User: How does this nanobody sit on its target, an SCP2 sterol-binding domain-containing protein from Bacillota?

Starting design: QVQLVESGGGLVQAGGSLTLSCVASGRTFSLYAMGWFRQAPGKEREFVAAIRWFGGKTNYADSVKGRFTISRDDAKNTVYLQMNSLKPEETAVYYCAAYKGSRYLGLPEKYAYWGQGTQVTVSS

Target: MATAEELREALEDFVFRYREEPRLKVMNRDWDRVLHVAPTDLPEGHFTLRVKDGDVFLEDGAPENPDMVLRATSDLLTDLFFGDISPTEPYMKGDLRIEASEEDTMRLDVITLMIWGE

The predicted pose of the binder on its target:
Amino acid sequence: MATAEELREALEDFVFRYREEPRLKVMNRDWDRVLHVAPTDLPEGHFTLRVKDGDVFLEDGAPENPDMVLRATSDLLTDLFFGDISPTEPYMKGDLRIEASEEDTMRLDVITLMIWGE
Amino acid sequence: QVQLVESGGGLVQAGGSLTLSCVASGRTFSLYAMGWFRQAPGKEREFVAAIRWFGGKTNYADSVKGRFTISRDDAKNTVYLQMNSLKPEETAVYYCAAYKGSRYLGLPEKYAYWGQGTQVTVSS
Repeated sequence: MATAEELREALEDFVFRYREEPRLKVMNRDWDRVLHVAPTDLPEGHFTLRVKDGDVFLEDGAPENPDMVLRATSDLLTDLFFGDISPTEPYMKGDLRIEASEEDTMRLDVITLMIWGE
Repeated sequence: QVQLVESGGGLVQAGGSLTLSCVASGRTFSLYAMGWFRQAPGKEREFVAAIRWFGGKTNYADSVKGRFTISRDDAKNTVYLQMNSLKPEETAVYYCAAYKGSRYLGLPEKYAYWGQGTQVTVSS
């Protein structure tokens, strides 16, 4: 089980890596979205990632009207956002639930590949 | 894609000091956690120290805490290991390594890129 501080550190690392990839700013300029990071086992560990004008911002707490929700244990979310595990297997097993449109889910997959792929 | 070259090894008397350097070339140095590992003859490669890219957070093996300091200079694509109060049992080949993640700093299997190593010999 991760702490809220550990999950925050993973999310901050993700935001920085996102910002170090200038192609993401271009790709996502017209893709304004609100993502709820929703640990199933950590009530104080809910966060918001806001995509705006191609940039991404981390905010404390669950958003009121998310476009996308990531549901998993705090430990799995922490590993995912630190880049230590691929989302593919957890998603297929149901350990990671992505509540989003098909198009938005595919966009998230591309973002993950651009940050963590070779 | 990342190439690592260690330097600064050599012979030093017990109680002495050495600074190891690791110069990275290739793509993005600043997005990797950087680690130092060492391997004595006949032993498994063991964790020494690591530094996360974001926030500059450091991890040390218990055996070196207070004596070794890891640092990085992203402008020079260089990681340093300052080793003070060296002991003969710290004689080993020291390896620099790069790890794209950030959570499991002490696990050598997480590190994708490795240098060739630099020999450190501590005499009594």

Expert: All structures and binding effects here are computed predictions, not experimental findings. Numbering is sequential along each chain.

In CDR3, Tyr99, Arg103 and Tyr104 meet the target's acidic patch of Asp75, Asp79 and Asp84, while Lys100 reaches target Trp116. In CDR2, Arg52 and Lys57 pair with target Glu9, and Trp53 and Phe54 rest against target Phe16. CDR1's Leu31 lies against target Arg17.

User: Does changing binder Tyr99 to Trp improve or worsen binding?

Expert: It worsens predicted binding. Tyrosine rests against target Asp84 and hydrogen-bonds to it, which the larger indole may not reproduce. The candidate has no reliable pose to confirm that.

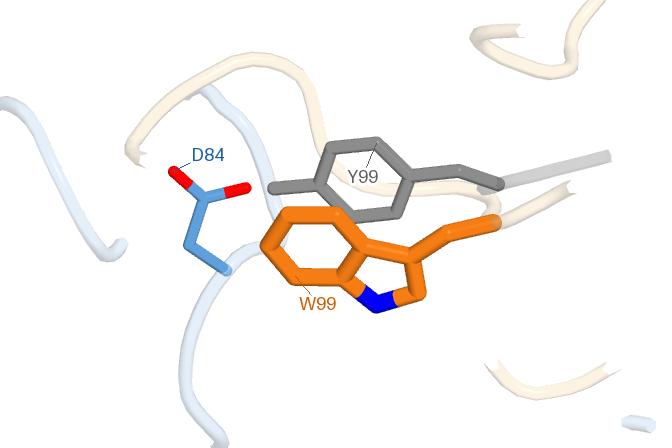
Tyr99 to Trp by target Asp84, with the old side chain gray, the new orange and target residues blue. The close-ups each come from a single predicted structure, whose polar contacts are dashed; the description keeps to bonds found in a majority of the models.

User: Would a candidate with Tyr32 to Ser and Tyr104 to Phe bind less well than the parent sequence?

Expert: Yes, far less well, as modelled. CDR1's Tyr32 only grazes target Glu118, while Tyr104 hydrogen-bonds to target Asp79. The new contacts are uncertain, and this pair alone cannot apportion blame.

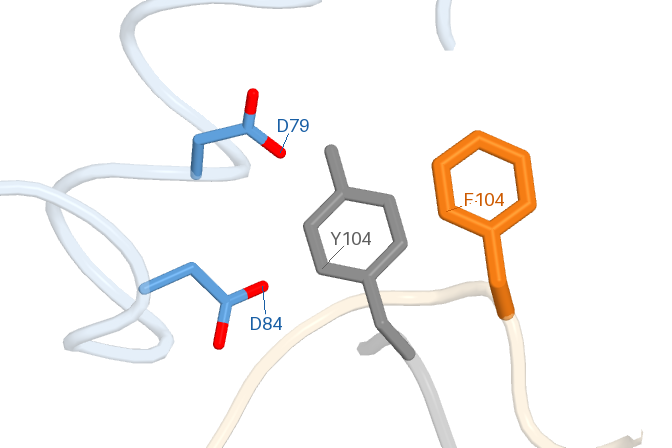
Tyr104 to Phe by target Asp79 and Asp84.

User: Arg103 to Ala: keep or toss?

Expert: Toss; predicted binding worsens. Arginine forms salt bridges with target Asp75 and Asp79 and lies against Thr78 and Phe82. Alanine's placement is unclear, but it lacks both the charge and the reach.

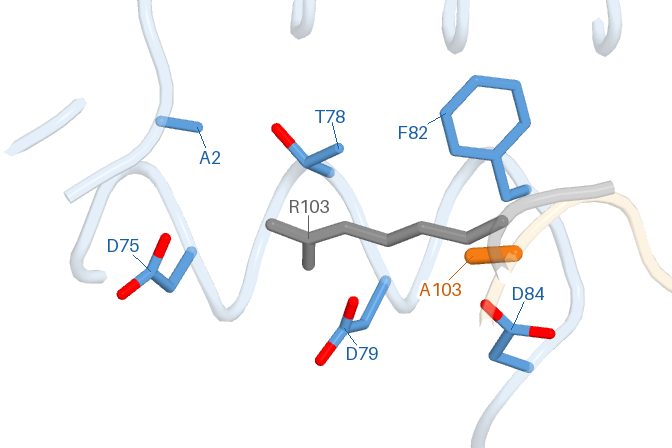
Arg103 to Ala by target Asp75, Asp79 and Phe82.

User: How does Arg103 to Asp affect the thermodynamic favourability of binding?

Expert: It is predicted to fall sharply. No dependable pose emerges, but a negative charge would probably repel the target aspartates that arginine pairs with.

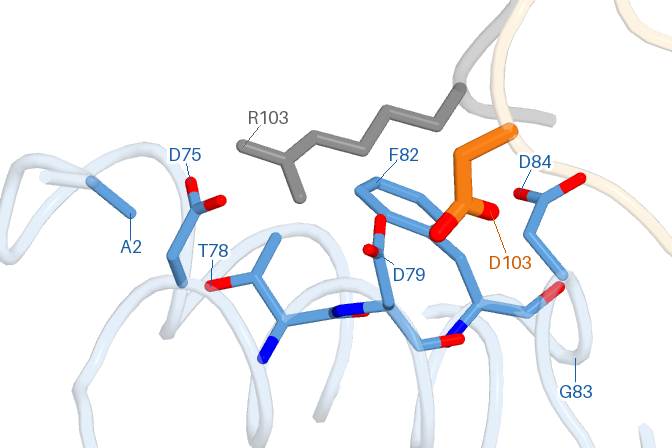
Arg103 to Asp, overlaid on the parent's pose near target Asp75 and Asp79.

User: Would you expect Ser102 to Arg with Arg103 to Tyr to help engagement?

Expert: No, it is expected to hinder engagement greatly. Ser102 rests on target Phe82. The new arrangement is unresolved, but an arginine there apparently cannot stand in for Arg103 and its salt bridges.

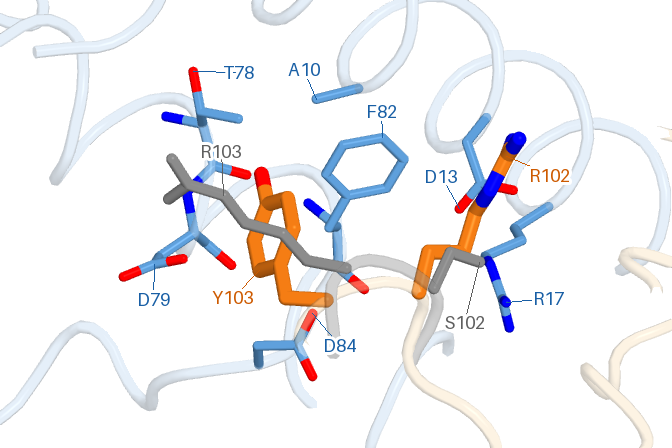
Ser102 to Arg and Arg103 to Tyr, overlaid on the parent's pose near target Asp79 and Phe82.

User: Does Tyr99 to Phe with Arg103 to Leu improve or worsen binding?

Expert: It greatly worsens predicted binding. The pose is uncertain, but the pair removes a hydroxyl and a positive charge facing the target's aspartates, suggesting that hydrophobic bulk is insufficient here.

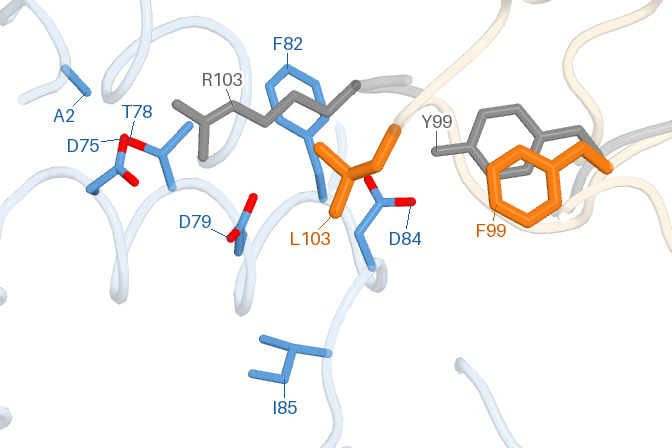
Tyr99 to Phe and Arg103 to Leu, overlaid on the parent's pose near target Asp79 and Asp84.

User: Would Leu31 to Ile with Gly101 to Leu bind less well?

Expert: Yes, far less well in the prediction. Leu31 contacts target Arg17 and Glu20, while CDR3's Gly101 brushes target Arg17, Phe82 and Asp84. Crowding at 101 is plausible, though neither replacement can be placed reliably.

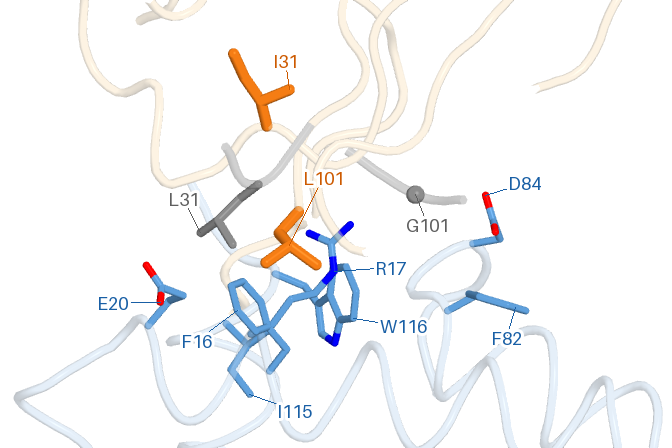
Leu31 to Ile and Gly101 to Leu, overlaid on the parent's pose near target Arg17 and Phe82.

User: Tyr32 to Gln with Tyr104 to Pro: keep or toss?

Expert: Toss; computed binding is much worse. Proline lacks the ring and hydroxyl that Tyr104 offers target Asp79, and may bend CDR3. The new contacts and each substitution's share are unknown.

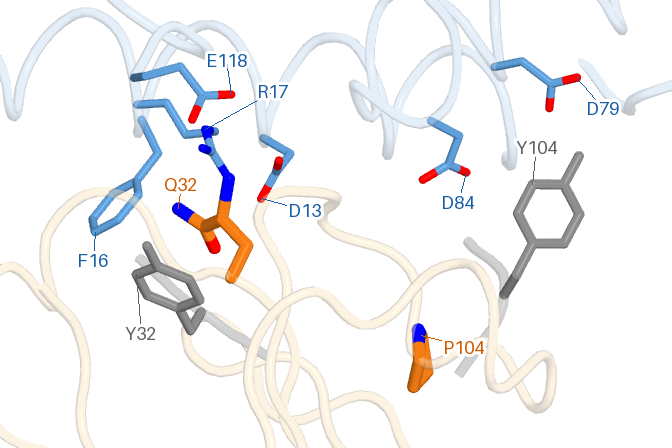
Tyr32 to Gln and Tyr104 to Pro, with target Asp79, Asp84 and Glu118.

User: How does Tyr104 to Phe alone affect the favourability of binding?

Expert: It goes down in the model. The pose is unsettled, but losing the hydrogen bond to target Asp79 is a likely cause. The larger drop when Tyr32 also became Ser suggests that substitution had its own cost.

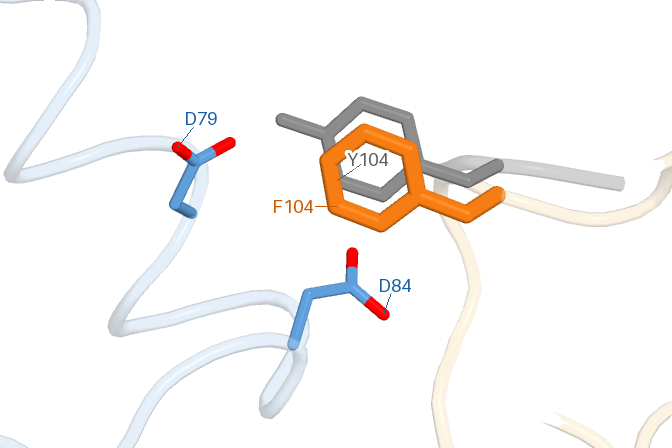
Tyr104 to Phe beside target Asp79 and Asp84.

User: Should Tyr32 to Arg with Lys110 to Asp help engagement?

Expert: No, predicted engagement suffers badly. Tyr32 skims target Glu118, and CDR3's Lys110 skims target Asp84. With no trustworthy new pose, these faint contacts leave the loss unexplained.

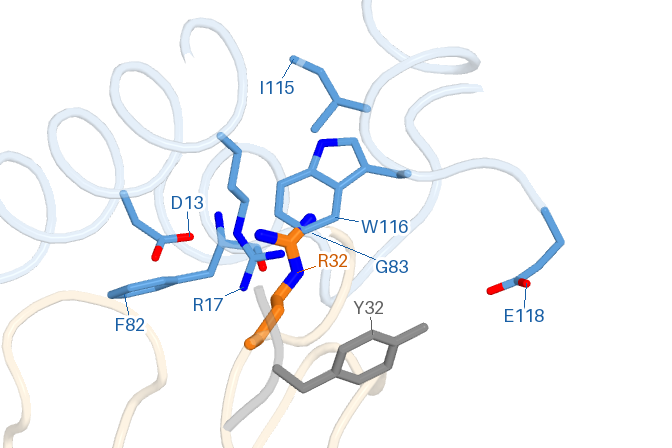
Tyr32 to Arg, overlaid on the parent's pose near target Arg17 and Glu118.

User: Does Ser102 to Gly improve or worsen binding?

Expert: It greatly improves predicted binding, and this candidate becomes the parent sequence. Serine's contact with target Phe82 gives way to a backbone hydrogen bond to target Asp84, although Arg103 loses its packing against target Asp79. Glycine's flexibility may let the loop settle better.

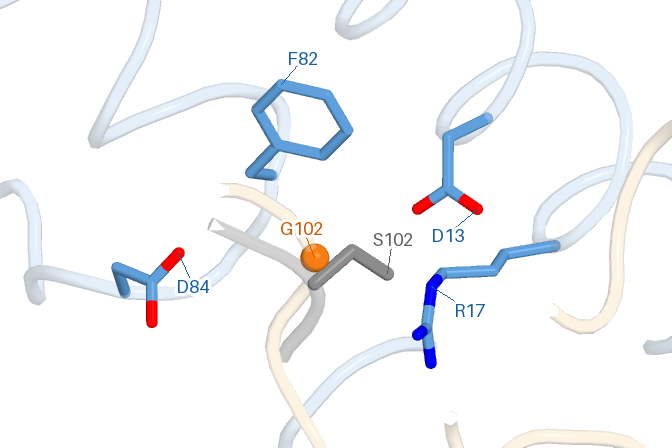
Ser102 to Gly by target Phe82 and Asp84.

User: Would Leu31 to Thr with Gly102 to Asn bind less well than this new parent?

Expert: Yes, far less well, as computed. Thr31 keeps the backbone bond to target Arg17 but loses leucine's packing against Phe16 and Glu20. Asn102 trades the bond to target Asp84 for one to Asp13 and leans on Phe82, which binder Arg52 no longer packs against. Either substitution could contribute.

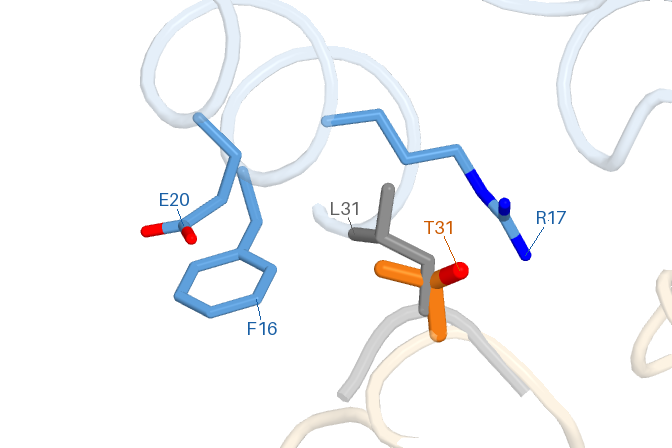
Leu31 to Thr by target Phe16, Arg17 and Glu20.

User: Leu31 to Thr with Tyr104 to Pro: keep or toss?

Expert: Toss; modelled binding worsens. Thr31 again sheds packing, and Pro104 gives up tyrosine's hold on target Asp79 and Asp84. New contacts, including a salt bridge from Arg103 to target Asp84, apparently fail to compensate.

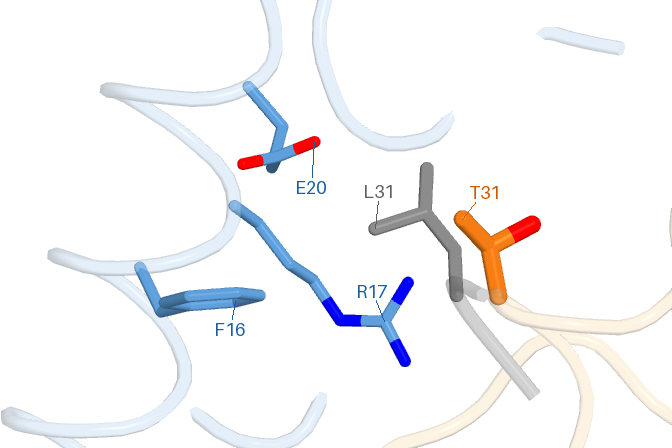
Leu31 to Thr beside target Phe16, Arg17 and Glu20.

User: How do Tyr99 to Phe and Gly101 to Tyr together affect the favourability of binding?

Expert: It drops steeply in the prediction. Phe99 loses tyrosine's contact with target Asp84, while Tyr101 settles against target Gly83 and Trp116. Gly102 also loses its bond to target Asp84, suggesting that the loop shifts unfavourably.

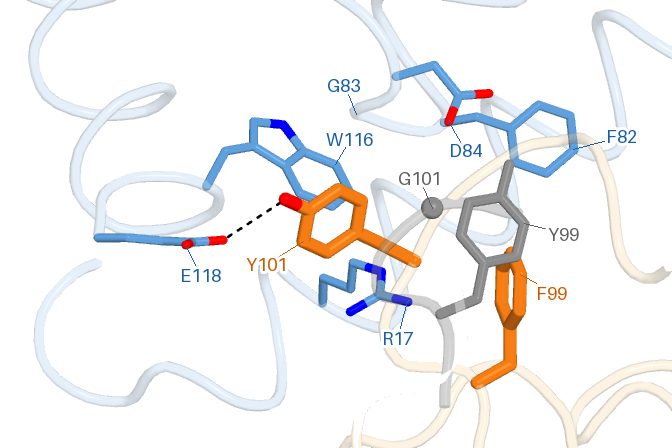
Tyr99 to Phe and Gly101 to Tyr by target Gly83, Asp84 and Trp116.

User: Would you expect Trp53 to Thr with Gly55 to Pro to help?

Expert: Yes, the pair is predicted to help, and both join the parent sequence. Thr53 retains contact with target Phe16 and adds a hydrogen bond to Asp13. Pro55 makes no lasting target contact, like the glycine before it, but may stiffen CDR2. Neither can be credited separately.

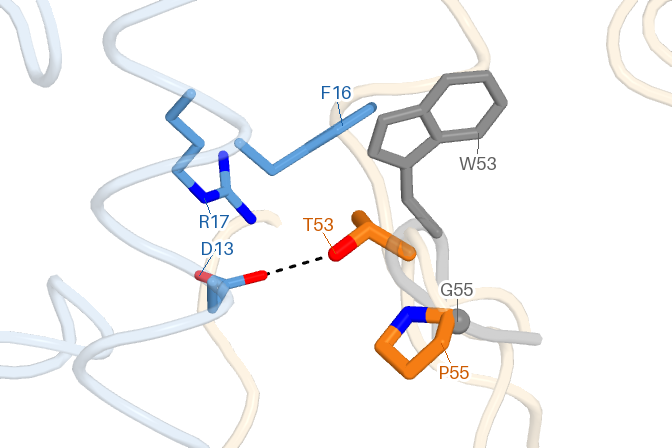
Trp53 to Thr and Gly55 to Pro by target Asp13 and Phe16.

User: Does Gly102 to Asn alone improve or worsen binding?

Expert: It worsens predicted binding. Asparagine again gains target Asp13 and Phe82 at the cost of the backbone bond to Asp84. Binder Arg52 and Thr53 lose packing too, so this side chain may disturb the wider fit.

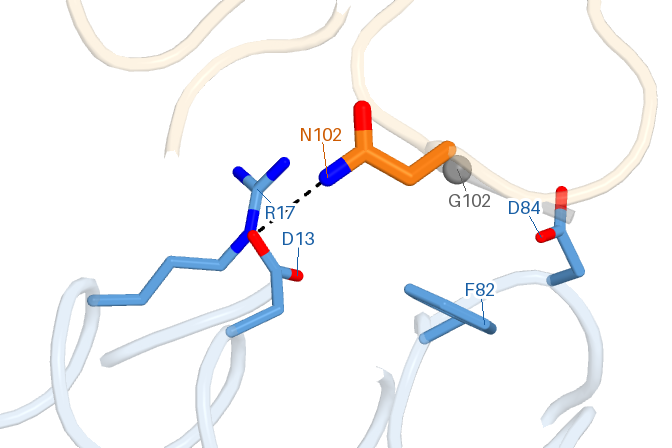
Gly102 to Asn by target Asp13, Phe82 and Asp84.

User: Would the Gly101 to Leu candidate bind less well?

Expert: Yes, far less well, by prediction. Where glycine made only glancing contact, leucine presses against target Gly83 and Asp84. However, Tyr99 loses its packing against target Asp84, and Leu31 against target Arg17. The added bulk probably displaces useful contacts.

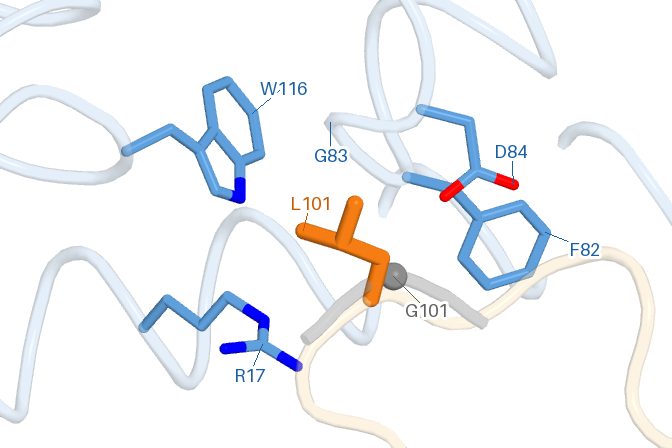
Gly101 to Leu by target Gly83 and Asp84.

User: Leu31 to Lys with Ala33 to Asn: keep or toss?

Expert: Keep both; predicted binding improves. Lys31 gives up leucine's packing but retains the backbone bond to target Arg17, adding a salt bridge to target Glu21 and hydrogen bonds to the target backbone at Met114 and Ile115. Also in CDR1, Asn33 just brushes target Arg17, whereas alanine had no stable contact. Thr53 lets go of target Asp13 and Phe16, which gain packing from binder Phe54 and Pro55 respectively. Lysine's reach and charge suit this site, but its contribution is not isolated.

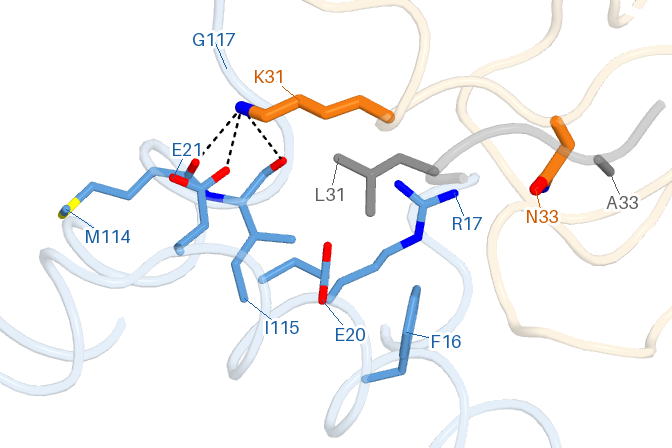
Leu31 to Lys and Ala33 to Asn by target Arg17, Glu21, Met114 and Ile115.

User: Which design is best overall?

Expert: The one combining Leu31 to Lys, Ala33 to Asn, Trp53 to Thr, Gly55 to Pro and Ser102 to Gly. It is predicted to bind far better than the start, with a confidently modelled interface.

Final design: QVQLVESGGGLVQAGGSLTLSCVASGRTFSKYNMGWFRQAPGKEREFVAAIRTFPGKTNYADSVKGRFTISRDDAKNTVYLQMNSLKPEETAVYYCAAYKGGRYLGLPEKYAYWGQGTQVTVSS

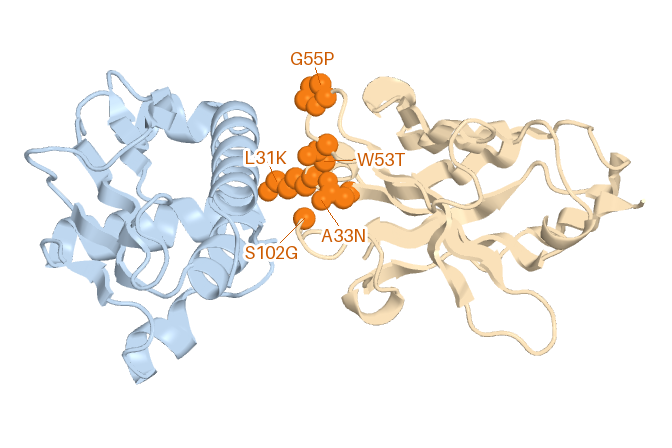
The final complex, with the target pale blue, the binder pale orange and changed side chains as orange spheres.

User: What does this target want from a binder?

Expert: The predictions favor positive charge and hydrogen-bond donors facing its acidic patch: binder Arg103 for salt bridges, flanked by Tyr99 and Tyr104 with their hydroxyls. They favor glycine at 101 and 102, apparently letting CDR3's backbone approach target Phe82 and Asp84, while Lys100 holds target Trp116.

Elsewhere, the favored design pairs Arg52 with target Glu9, sets the nonpolar rings of Phe54 and Pro55 against target Phe16, and extends Lys31 to target Glu21, though the CDR1 and CDR2 gains are supported only as pairs. The predictions argue against bulk at 101, asparagine at 102, a neutral or acidic residue at 103, and replacing the tyrosine at 99 or 104.